# Mutational analysis of a minibinder against a Eubacteriaceae flavoprotein

The target is a flavoprotein from Eubacteriaceae.

Target sequence: MNNEDFLNSLIQKIVAEVIKRLENRPKTALVCFSGAAIGFKEAMNSLAKLREDGWQLKVFMSDNSTKVLDPEYIKKTLGVDTIHTSETDAPQKELYDVDQIIIATTTINTAAKIAHGIADNVMLTLINHGLMAGVPFVCAIDGACPDNALRQKLGMGQSPKGYRRVMVDNLKALRDFDMQLCAADDLYDVCAQTPAGADEVAGEPVPEAASEAGGEAAAPAAADRSEAETAAVSDVITSHIVSRKDVMERRAHKVIKVKADAIVTTFAIETANEYDIKLVRE

Starting binder sequence: SMTFDEAARRLAEVIRRINEKNSVTADEFEEMMDLVDELREHHKQGGLTEEQKLETLRLLGQVVKILYSNAGRVLRLYKRWERKKAARGGRS

Backbone model:
Amino acid sequence: MNNEDFLNSLIQKIVAEVIKRLENRPKTALVCFSGAAIGFKEAMNSLAKLREDGWQLKVFMSDNSTKVLDPEYIKKTLGVDTIHTSETDAPQKELYDVDQIIIATTTINTAAKIAHGIADNVMLTLINHGLMAGVPFVCAIDGACPDNALRQKLGMGQSPKGYRRVMVDNLKALRDFDMQLCAADDLYDVCAQTPAGADEVAGEPVPEAASEAGGEAAAPAAADRSEAETAAVSDVITSHIVSRKDVMERRAHKVIKVKADAIVTTFAIETANEYDIKLVRE
Amino acid sequence: SMTFDEAARRLAEVIRRINEKNSVTADEFEEMMDLVDELREHHKQGGLTEEQKLETLRLLGQVVKILYSNAGRVLRLYKRWERKKAARGGRS
């Protein structure tokens, strides 16, 4: 190859070659913890799996989360040397310039502030900068669910209808910001999905892809206790968050009814498709 | 059609703006990549002077530096740009 041919080849190929090299680097994530304990163990299990896959994790804990969650447990489990807080001296760009931002525990308050563009603390400022930079977000929303069973047992199940609507609308706004919302149990699978799932998936998953499976699949009625248990569960999901677990518990049904305004996670749709279940909004 | 000198000048200007603020917007990234393609097309057609070839290498070196300084964001923007380009029916 003469010098002319080499120069022309370099000019034509260098940018694409650099892009390929960047695609093969280890993935990086900023992991944010807000002050919610609900889903924390499940989120930590998922994050440990990401570390085992070779992800380079940076951890930011809100001031309130340090009062609720154990920073030493997080350091040990995730193998990180530093937990960033509001007192961090790291430049913010170093923290949010990552492949993914993972909100591992989310409070109702944190979801509300993100939904309304309120960035009144360091963690919210990082999240806001990440959104402006187009960083992909995954958000585990167990702690932001206003109607979870723990809150009802604490006497918080009597809130006005309009109050609950605001809480649900805040979660819908996060989805409108292109955040992938999920249950903490599903966090690893959502984070580890291929770039097609993280890059270009827009809008709410629509449950119209369920194919007609033969109704004859219901023939074994007596032998499987797990099947009998799933058959006894109602074909209606009344929560405003529909997870993979909600669909799995009802997998004996071919049609499962969900709320018209429900937040149906990507994994819930994948599970419904796997079991040939149609999710119908009402 | 844009001349080599105009494409090179505009590419140098968008690179300068990116470097001054140490960040790249989606519009800037798309403009930068469209201009890189424009220069690549001029090199395919031939007839460029040695000075013009050296100028292209200098500019591409700066583009590569921008790609490495913003790796995560760049990968997302590059895939978006590539799909937009494919939707226009243009292939380089």
């Amino acid at each position: 190859m003469n010098n002319e041919d080499f120069l022309n080849s370099l000019i034509q190929k260098i940018v694409a070659e650099v892009i390929k090299r960047l695609e093969n680097r280890p993935k990086t994530a900023l992991v944010c913890f807000s002050g919610a304990a609900i889903g924390f163990k499940e989120a930590m299990n998922s994050l440990a799996k990401l570390r085992e896959d070779g992800w380079q994790l940076k951890v930011f804990m809100s001031d309130n989360s340090t009062k609720v969650l154990d920073p030493e447990y997080i350091k040990k489990t995730l193998g990180v040397d530093t937990i960033h807080t509001s007192e961090t001296d790291a430049p913010q760009k170093e923290l949010y310039d990552v492949d993914q931002i993972i909100i591992a525990t989310t409070t109702i308050n944190t979801a509300a502030k993100i939904a309304h563009g309120i960035a009144d603390n360091v963690m919210l400022t990082l999240i806001n900068h990440g959104l402006m930079a187009g960083v992909p977000f995954v958000c585990a929303i167990d702690g932001a669910c206003p109607d979870n069973a723990l809150r009802q047992k604490l006497g918080m199940g009597q809130s006005p209808k309009g109050y609950r609507r605001v809480m649900v609308d805040n979660l819908k706004a996060l989805r409108d910001f292109d955040m992938q919302l999920c249950a903490a149990d599903d966090l690893y699978d959502v984070c580890a999905q291929t770039p097609a799932g993280a890059d270009e998936v827009a809008g709410e998953p629509v449950p119209e892809a369920a194919s007609e499976a033969g109704g004859e699949a219901a023939a074994p009625a007596a032998a499987d206790r797990s099947e009998a248990e799933t058959a006894a569960v109602s074909d209606v999901i009344t929560s405003h968050i529909v997870s993979r677990k909600d669909v799995m518990e009802r997998r004996a049904h071919k049609v499962i009814k969900v709320k018209a305004d429900a937040i149906v996670t990507t994994f819930a749709i994948e599970t419904a498709n796997e079991y040939d279940i149609k999710l119908v909004r009402e | 059609s844009m001349t080599f000198d105009e494409a090179a000048r505009r590419l140098a200007e968008v690179i300068r703006r990116i470097n001054e603020k140490n960040s790249v917007t989606a519009d800037e990234f798309e403009e930068m990549m469209d201009l890189v393609d424009e220069l690549r097309e001029h090199h395919k057609q031939g007839g460029l002077t040695e000075e013009q070839k050296l100028e292209t290498l200098r500019l591409l070196g700066q583009v590569v530096k921008i790609l490495y300084s913003n790796a995560g964001r760049v990968l997302r923007l590059y895939k978006r740009w590539e799909r937009k380009k494919a939707a226009r029916g243009g292939r380089s």

All structures, and all gains, losses or ties in binding, are computed rather than measured.

## Step 1. Positions 72, 75 and 79

Grafting glycine 72 to tyrosine, leucine 75 to phenylalanine and lysine 79 to leucine onto the starting binder greatly loosens its predicted grip. Originally, binder Leu75 rests against target Ile19, Leu22 and Glu23, while Gly72 and Lys79 only graze the target. The variant cannot be placed reliably, so crowding by the two new rings is only a possible cause. The starting design remains the current lead.

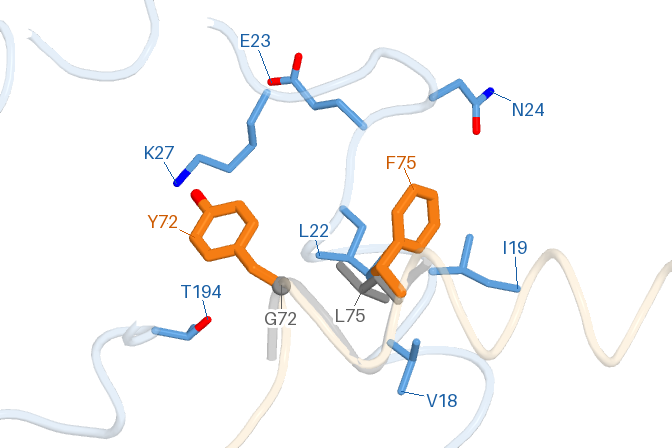
Leucine 75 to phenylalanine and glycine 72 to tyrosine, with the old binder overlaid on the new pose, old side chains gray, new ones orange, and target residues including Ile19, Leu22 and Glu23 blue. Here and below, any dashes link polar atoms that lie close in one sampled model; the text follows the consensus of the predictions, so the two can differ.

## Step 2. Positions 68, 76 and 83

For tyrosine 68 to arginine, arginine 76 to lysine and arginine 83 to tyrosine, the computed binding outlook is strongly negative. In the current lead, Tyr68 covers target Val18 and Leu22, Arg76 hydrogen-bonds to the backbone of target Val98 and Gly134, and Arg83 pairs with target Asp199. No dependable arrangement emerges to show which change matters, and all are discarded.

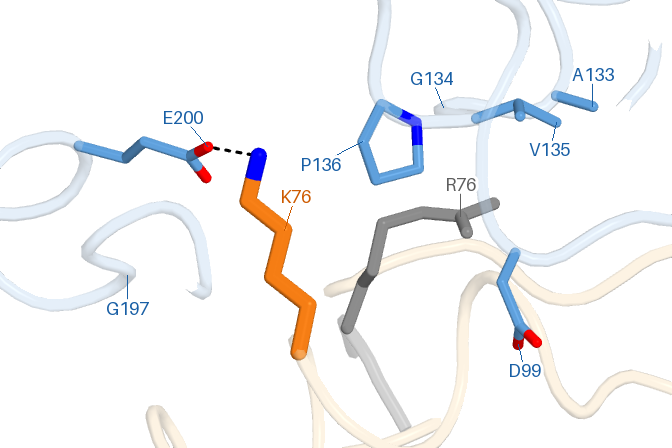
Arginine 76 to lysine, with target Gly134, Val135 and Pro136.

## Step 3. Positions 67, 71 and 73

Given leucine 67 to methionine, alanine 71 to proline and arginine 73 to lysine, the variant is expected to roughly equal the current lead in binding. Binder Met67 keeps target Val18 and adds Ile19, and binder Pro71 preserves contact with target Leu22 and Arg25. Binder Lys73 loses the arginine's hydrogen bond to the target Ala133 backbone. Gains and losses may cancel, and nothing is adopted.

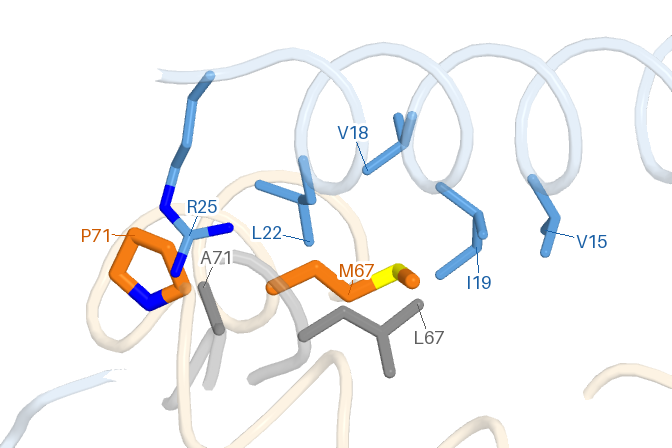
Leucine 67 to methionine and alanine 71 to proline, with target Val18, Ile19, Leu22 and Arg25.

## Step 4. Positions 40 and 64

Introducing arginine 40 to glutamine and valine 64 to methionine sharply weakens the modelled grip. Beforehand, binder Arg40 lies against target Ile11 and hydrogen-bonds with Gln12, while binder Val64 meets target Val18. The longer methionine might push the helices apart, but the variant's placement is too uncertain to tell. Neither mutation is kept.

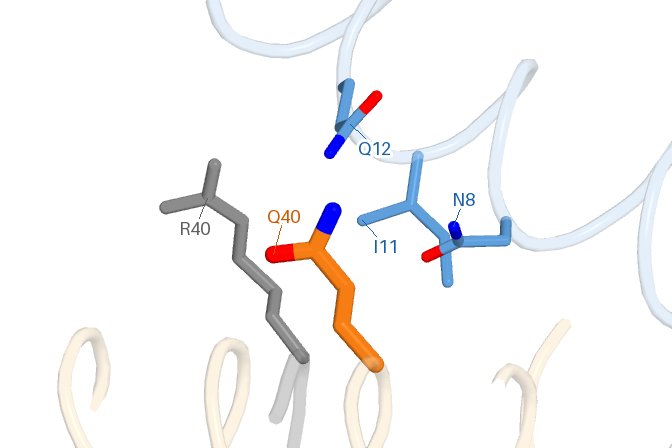
Arginine 40 to glutamine, with target Asn8, Ile11 and Gln12.

## Step 5. Positions 73 and 74

With arginine 73 to isoleucine and valine 74 to glutamine, the predicted binding outlook is negative. Binder Ile73 touches target Val135, but its side chain cannot replace the hydrogen bond to target Ala133. Binder Val74 brushes target Ile19 and Leu22, whereas the polar Gln74 finds no lasting partner. Either loss could contribute, and the current lead stands.

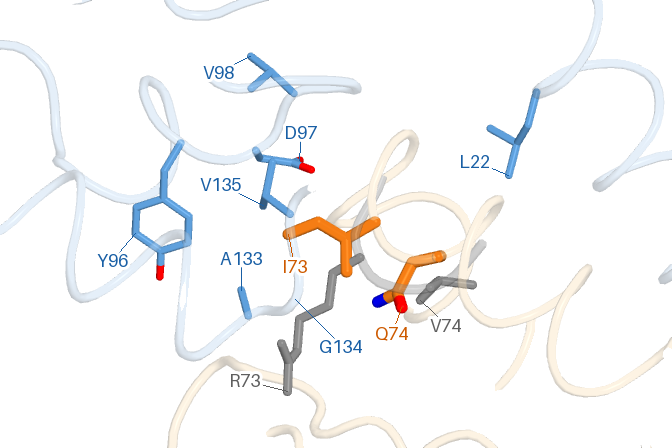
Arginine 73 to isoleucine and valine 74 to glutamine, with target Leu22, Ala133 and Val135.

## Step 6. Positions 73 and 78

Given arginine 73 to phenylalanine and tyrosine 78 to phenylalanine, the variant is expected to fall short of the current lead in binding. Binder Phe73 still touches target Ala133 but forms no hydrogen bond, and binder Phe78 reaches target Val15 as well as Ile19. Together with step 5, this suggests that hydrophobic residues suit position 73 poorly. Both mutations are dropped.

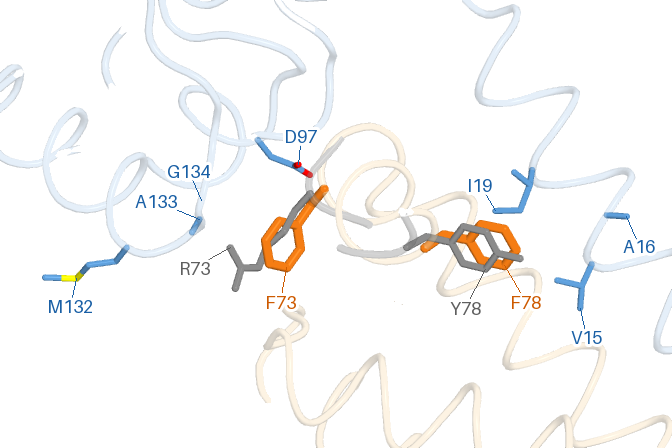
Arginine 73 and tyrosine 78 to phenylalanine, with target Val15, Ile19 and Ala133.

## Step 7. Positions 43 and 78

Grafting histidine 43 to asparagine and tyrosine 78 to histidine onto the current lead improves its predicted grip. The smaller side chains, on helices 2 and 4, keep their respective target partners, Ile11 and Ile19. Elsewhere, binder Val36 gains target Val15 and binder Lys53 gains target Asn8 and Ile11, although binder Lys44 leaves target Gln12. The helices may settle together better, but neither mutation can be credited alone. Both carry forward.

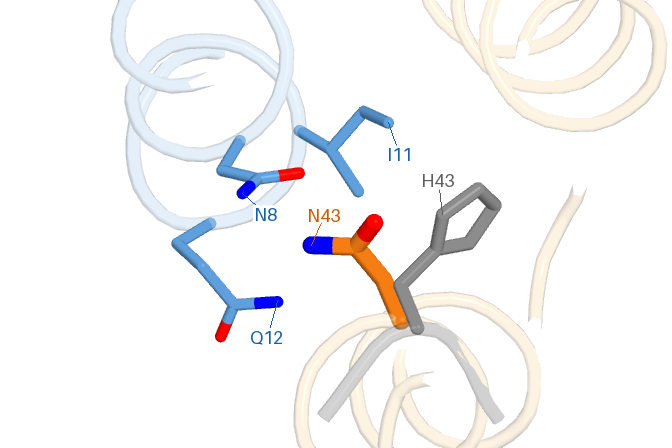
Histidine 43 to asparagine, with target Asn8, Ile11 and Gln12.

## Step 8. Position 72

For glycine 72 to alanine, the computed binding outlook is positive. The residue trades a backbone hydrogen bond to target Asp97 for packing against target Val98 and Asp99. The methyl group plausibly fills a small gap and may also steady helix 4, since alanine favors helices more than glycine does. Ala72 joins the current lead.

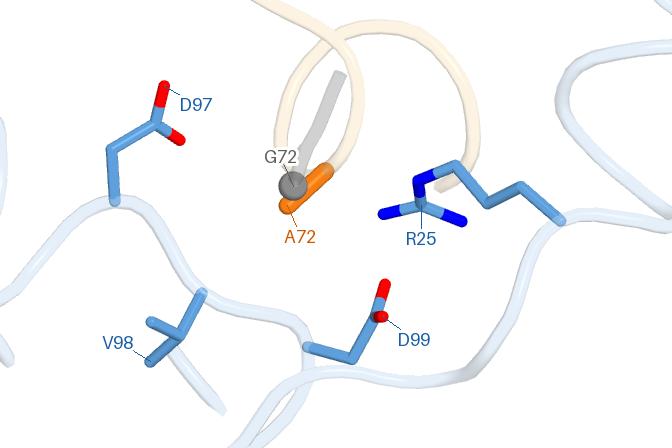
Glycine 72 to alanine, with target Asp97, Val98 and Asp99.

## Step 9. Position 83

Given arginine 83 to tyrosine, binding is expected to stay about level with the current lead. The salt bridge to target Asp199 disappears and the tyrosine makes no persistent contact, so that bridge seems dispensable. By inference, the decline in step 2 more likely arises at binder position 68 or 76. Arg83 stays.

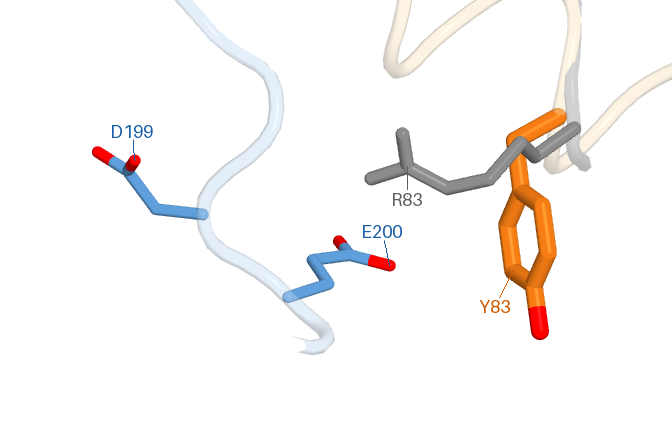
Arginine 83 to tyrosine, with target Asp199 and Glu200.

## Step 10. Position 75

Adding leucine 75 to lysine to the current lead leaves its modelled grip essentially unchanged. The lysine maintains packing with target Leu22 and Glu23 and adds a salt bridge to target Asp99. The cost of stripping water from the charges may offset their attraction. Leu75 is retained.

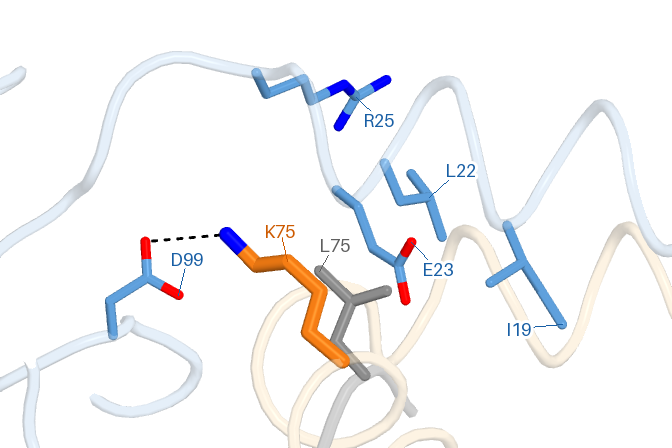
Leucine 75 to lysine, with target Leu22, Glu23 and Asp99.

## Step 11. Positions 43, 70 and 72

With asparagine 43 to threonine, asparagine 70 to arginine and alanine 72 to histidine, the predicted binding outlook is strongly negative. In the binder loop before helix 4, Arg70 replaces a hydrogen bond to target Lys93 with a nearby like charge. Binder Thr43 shifts from target Ile11 to Leu7 and Asn8, while binder His72 spreads across target Asp97, Val98 and Asp99. Repulsion is a plausible but unisolated cause, and the set is discarded.

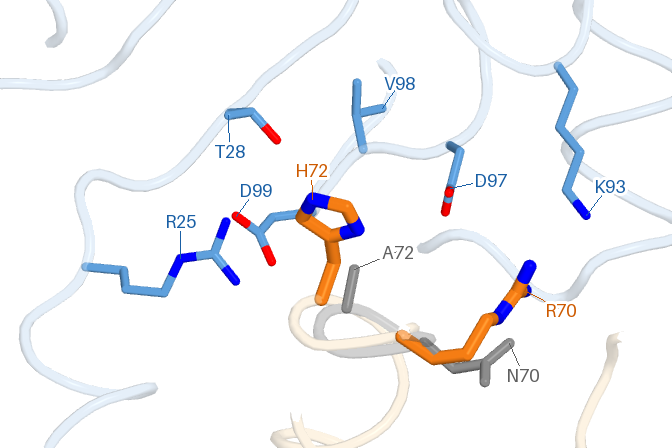
Alanine 72 to histidine and asparagine 70 to arginine, with target Lys93, Asp97, Val98 and Asp99.

## Step 12. Positions 40, 71 and 73

Given arginine 40 to methionine, alanine 71 to proline and arginine 73 to glutamine, the variant is expected to surpass the current lead in binding. Binder Met40 keeps its packing and its own backbone's hydrogen bond with target Gln12, but loses the bond to that residue's backbone. Binder Pro71 retains target Arg25 and releases Leu22. Binder Gln73 gives up target Ala133 and bonds through its backbone to target Asp97, while binder Val64 gains target Ile14. These contacts single out no cause, and all three mutations carry forward.

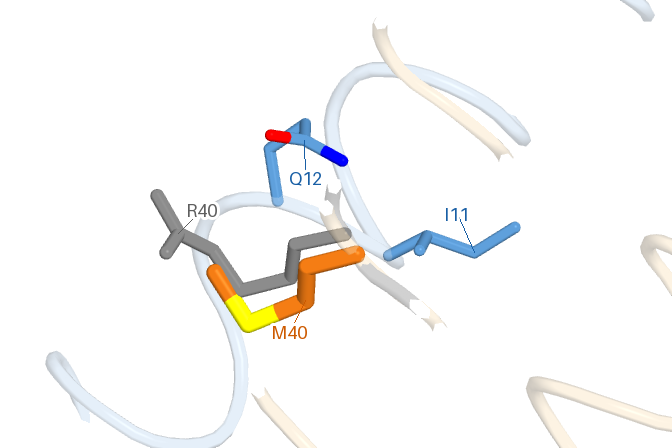
Arginine 40 to methionine, with target Ile11 and Gln12.

## Step 13. Positions 43 and 67

Grafting asparagine 43 to methionine and leucine 67 to arginine onto the current lead greatly loosens its predicted grip. Binder Asn43 ordinarily meets target Ile11, and binder Leu67 sits on target Val18 and Ile19. A charge would probably suit that hydrophobic patch poorly, though no trustworthy model of the complex is available to check. Neither mutation is adopted.

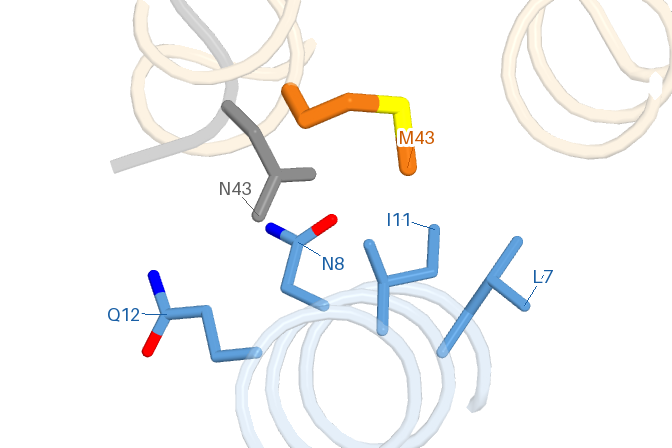
Asparagine 43 to methionine, with target Leu7, Asn8 and Ile11.

## Step 14. Positions 67 and 83

For leucine 67 to methionine and arginine 83 to alanine, the computed binding outlook is about neutral. Binder Met67 adds target Val15 to Val18 and Ile19, while binder Ala83 forfeits salt bridges with target Asp199 and Glu200. This agrees with the tolerance seen in steps 3 and 9, and the current lead is unchanged.

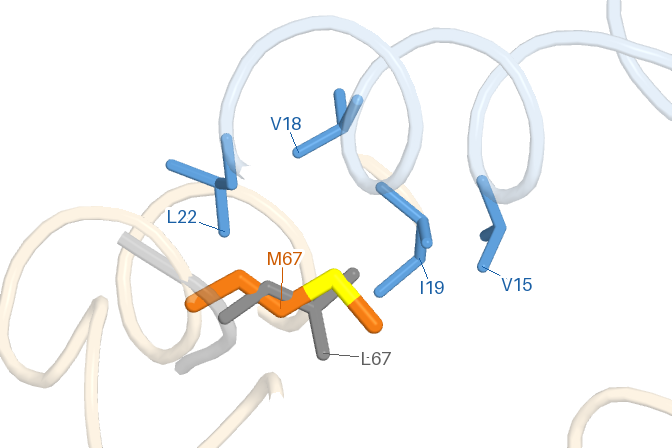
Leucine 67 to methionine, with target Val15, Val18 and Ile19.

## Step 15. Positions 76 and 78

Given arginine 76 to tryptophan and histidine 78 to tyrosine, the variant is expected to fall far short of the current lead in binding. Beforehand, binder Arg76 bonds to the backbone of target Val98 and Gly134 and lies along Val135 and Pro136, while binder His78 touches target Ile19. The variant has no well-defined placement. Because the starting design accommodates Tyr78, the tryptophan is the likelier cause. Both mutations are dropped.

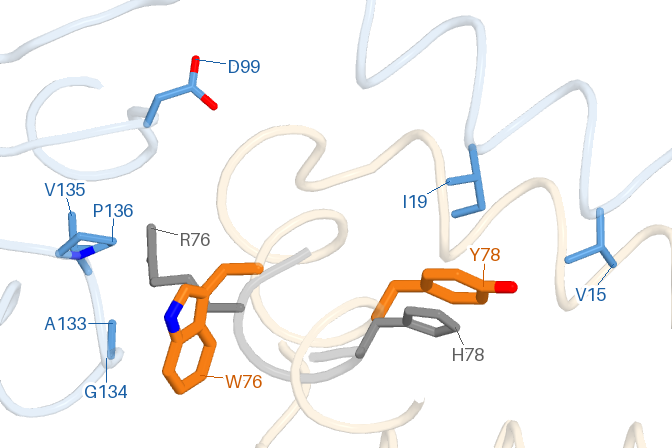
Arginine 76 to tryptophan and histidine 78 to tyrosine, with target Ile19, Gly134, Val135 and Pro136.

## The resulting design and the target's preferences

The best design comes from step 12 and is predicted to bind far better than the start, with a confidently modelled interface. Its new residues are Met40, Asn43, Pro71, Ala72, Gln73 and His78.

Final binder sequence: SMTFDEAARRLAEVIRRINEKNSVTADEFEEMMDLVDELMEHNKQGGLTEEQKLETLRLLGQVVKILYSNPAQVLRLHKRWERKKAARGGRS

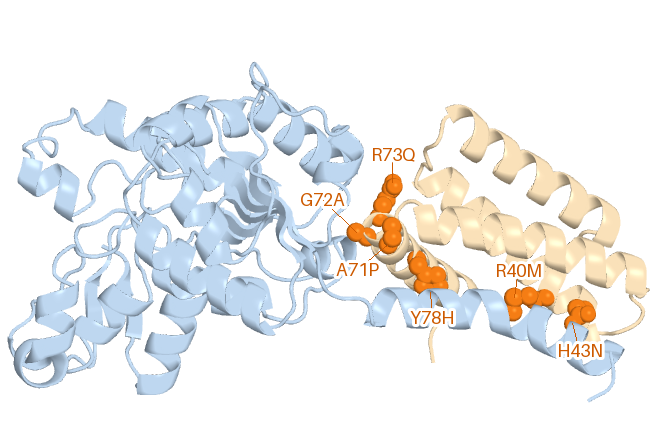
The final complex, with the target pale blue, the binder pale orange and side chains that differ from the start as orange spheres.

The predictions favor a largely hydrophobic face on binder helix 3, where Thr56, Leu57, Leu60, Val64, Leu67 and Tyr68 follow the target helix from Leu10 to Leu22. Binder Met40, Asn43, Leu75 and His78 flank this face, and binder Lys53 pairs with target Glu4. Methionine appears acceptable at position 67, as does lysine at 75.

Toward target Lys93 and the adjoining loops, the models favor a neutral hydrogen-bonding residue at binder position 70, alanine at 72, a polar residue at 73 and arginine at 76 to engage the target backbone. Only the benefit of Ala72 is shown in isolation. Salt bridges from binder positions 75 and 83 appear to add little.

The predictions argue against positive charge at binder positions 67, 68 and 70, bulky rings at 72, hydrophobic residues at 73, replacement of Arg76 and possibly a longer side chain at 64, although each of these cautions is inferred from combined mutations.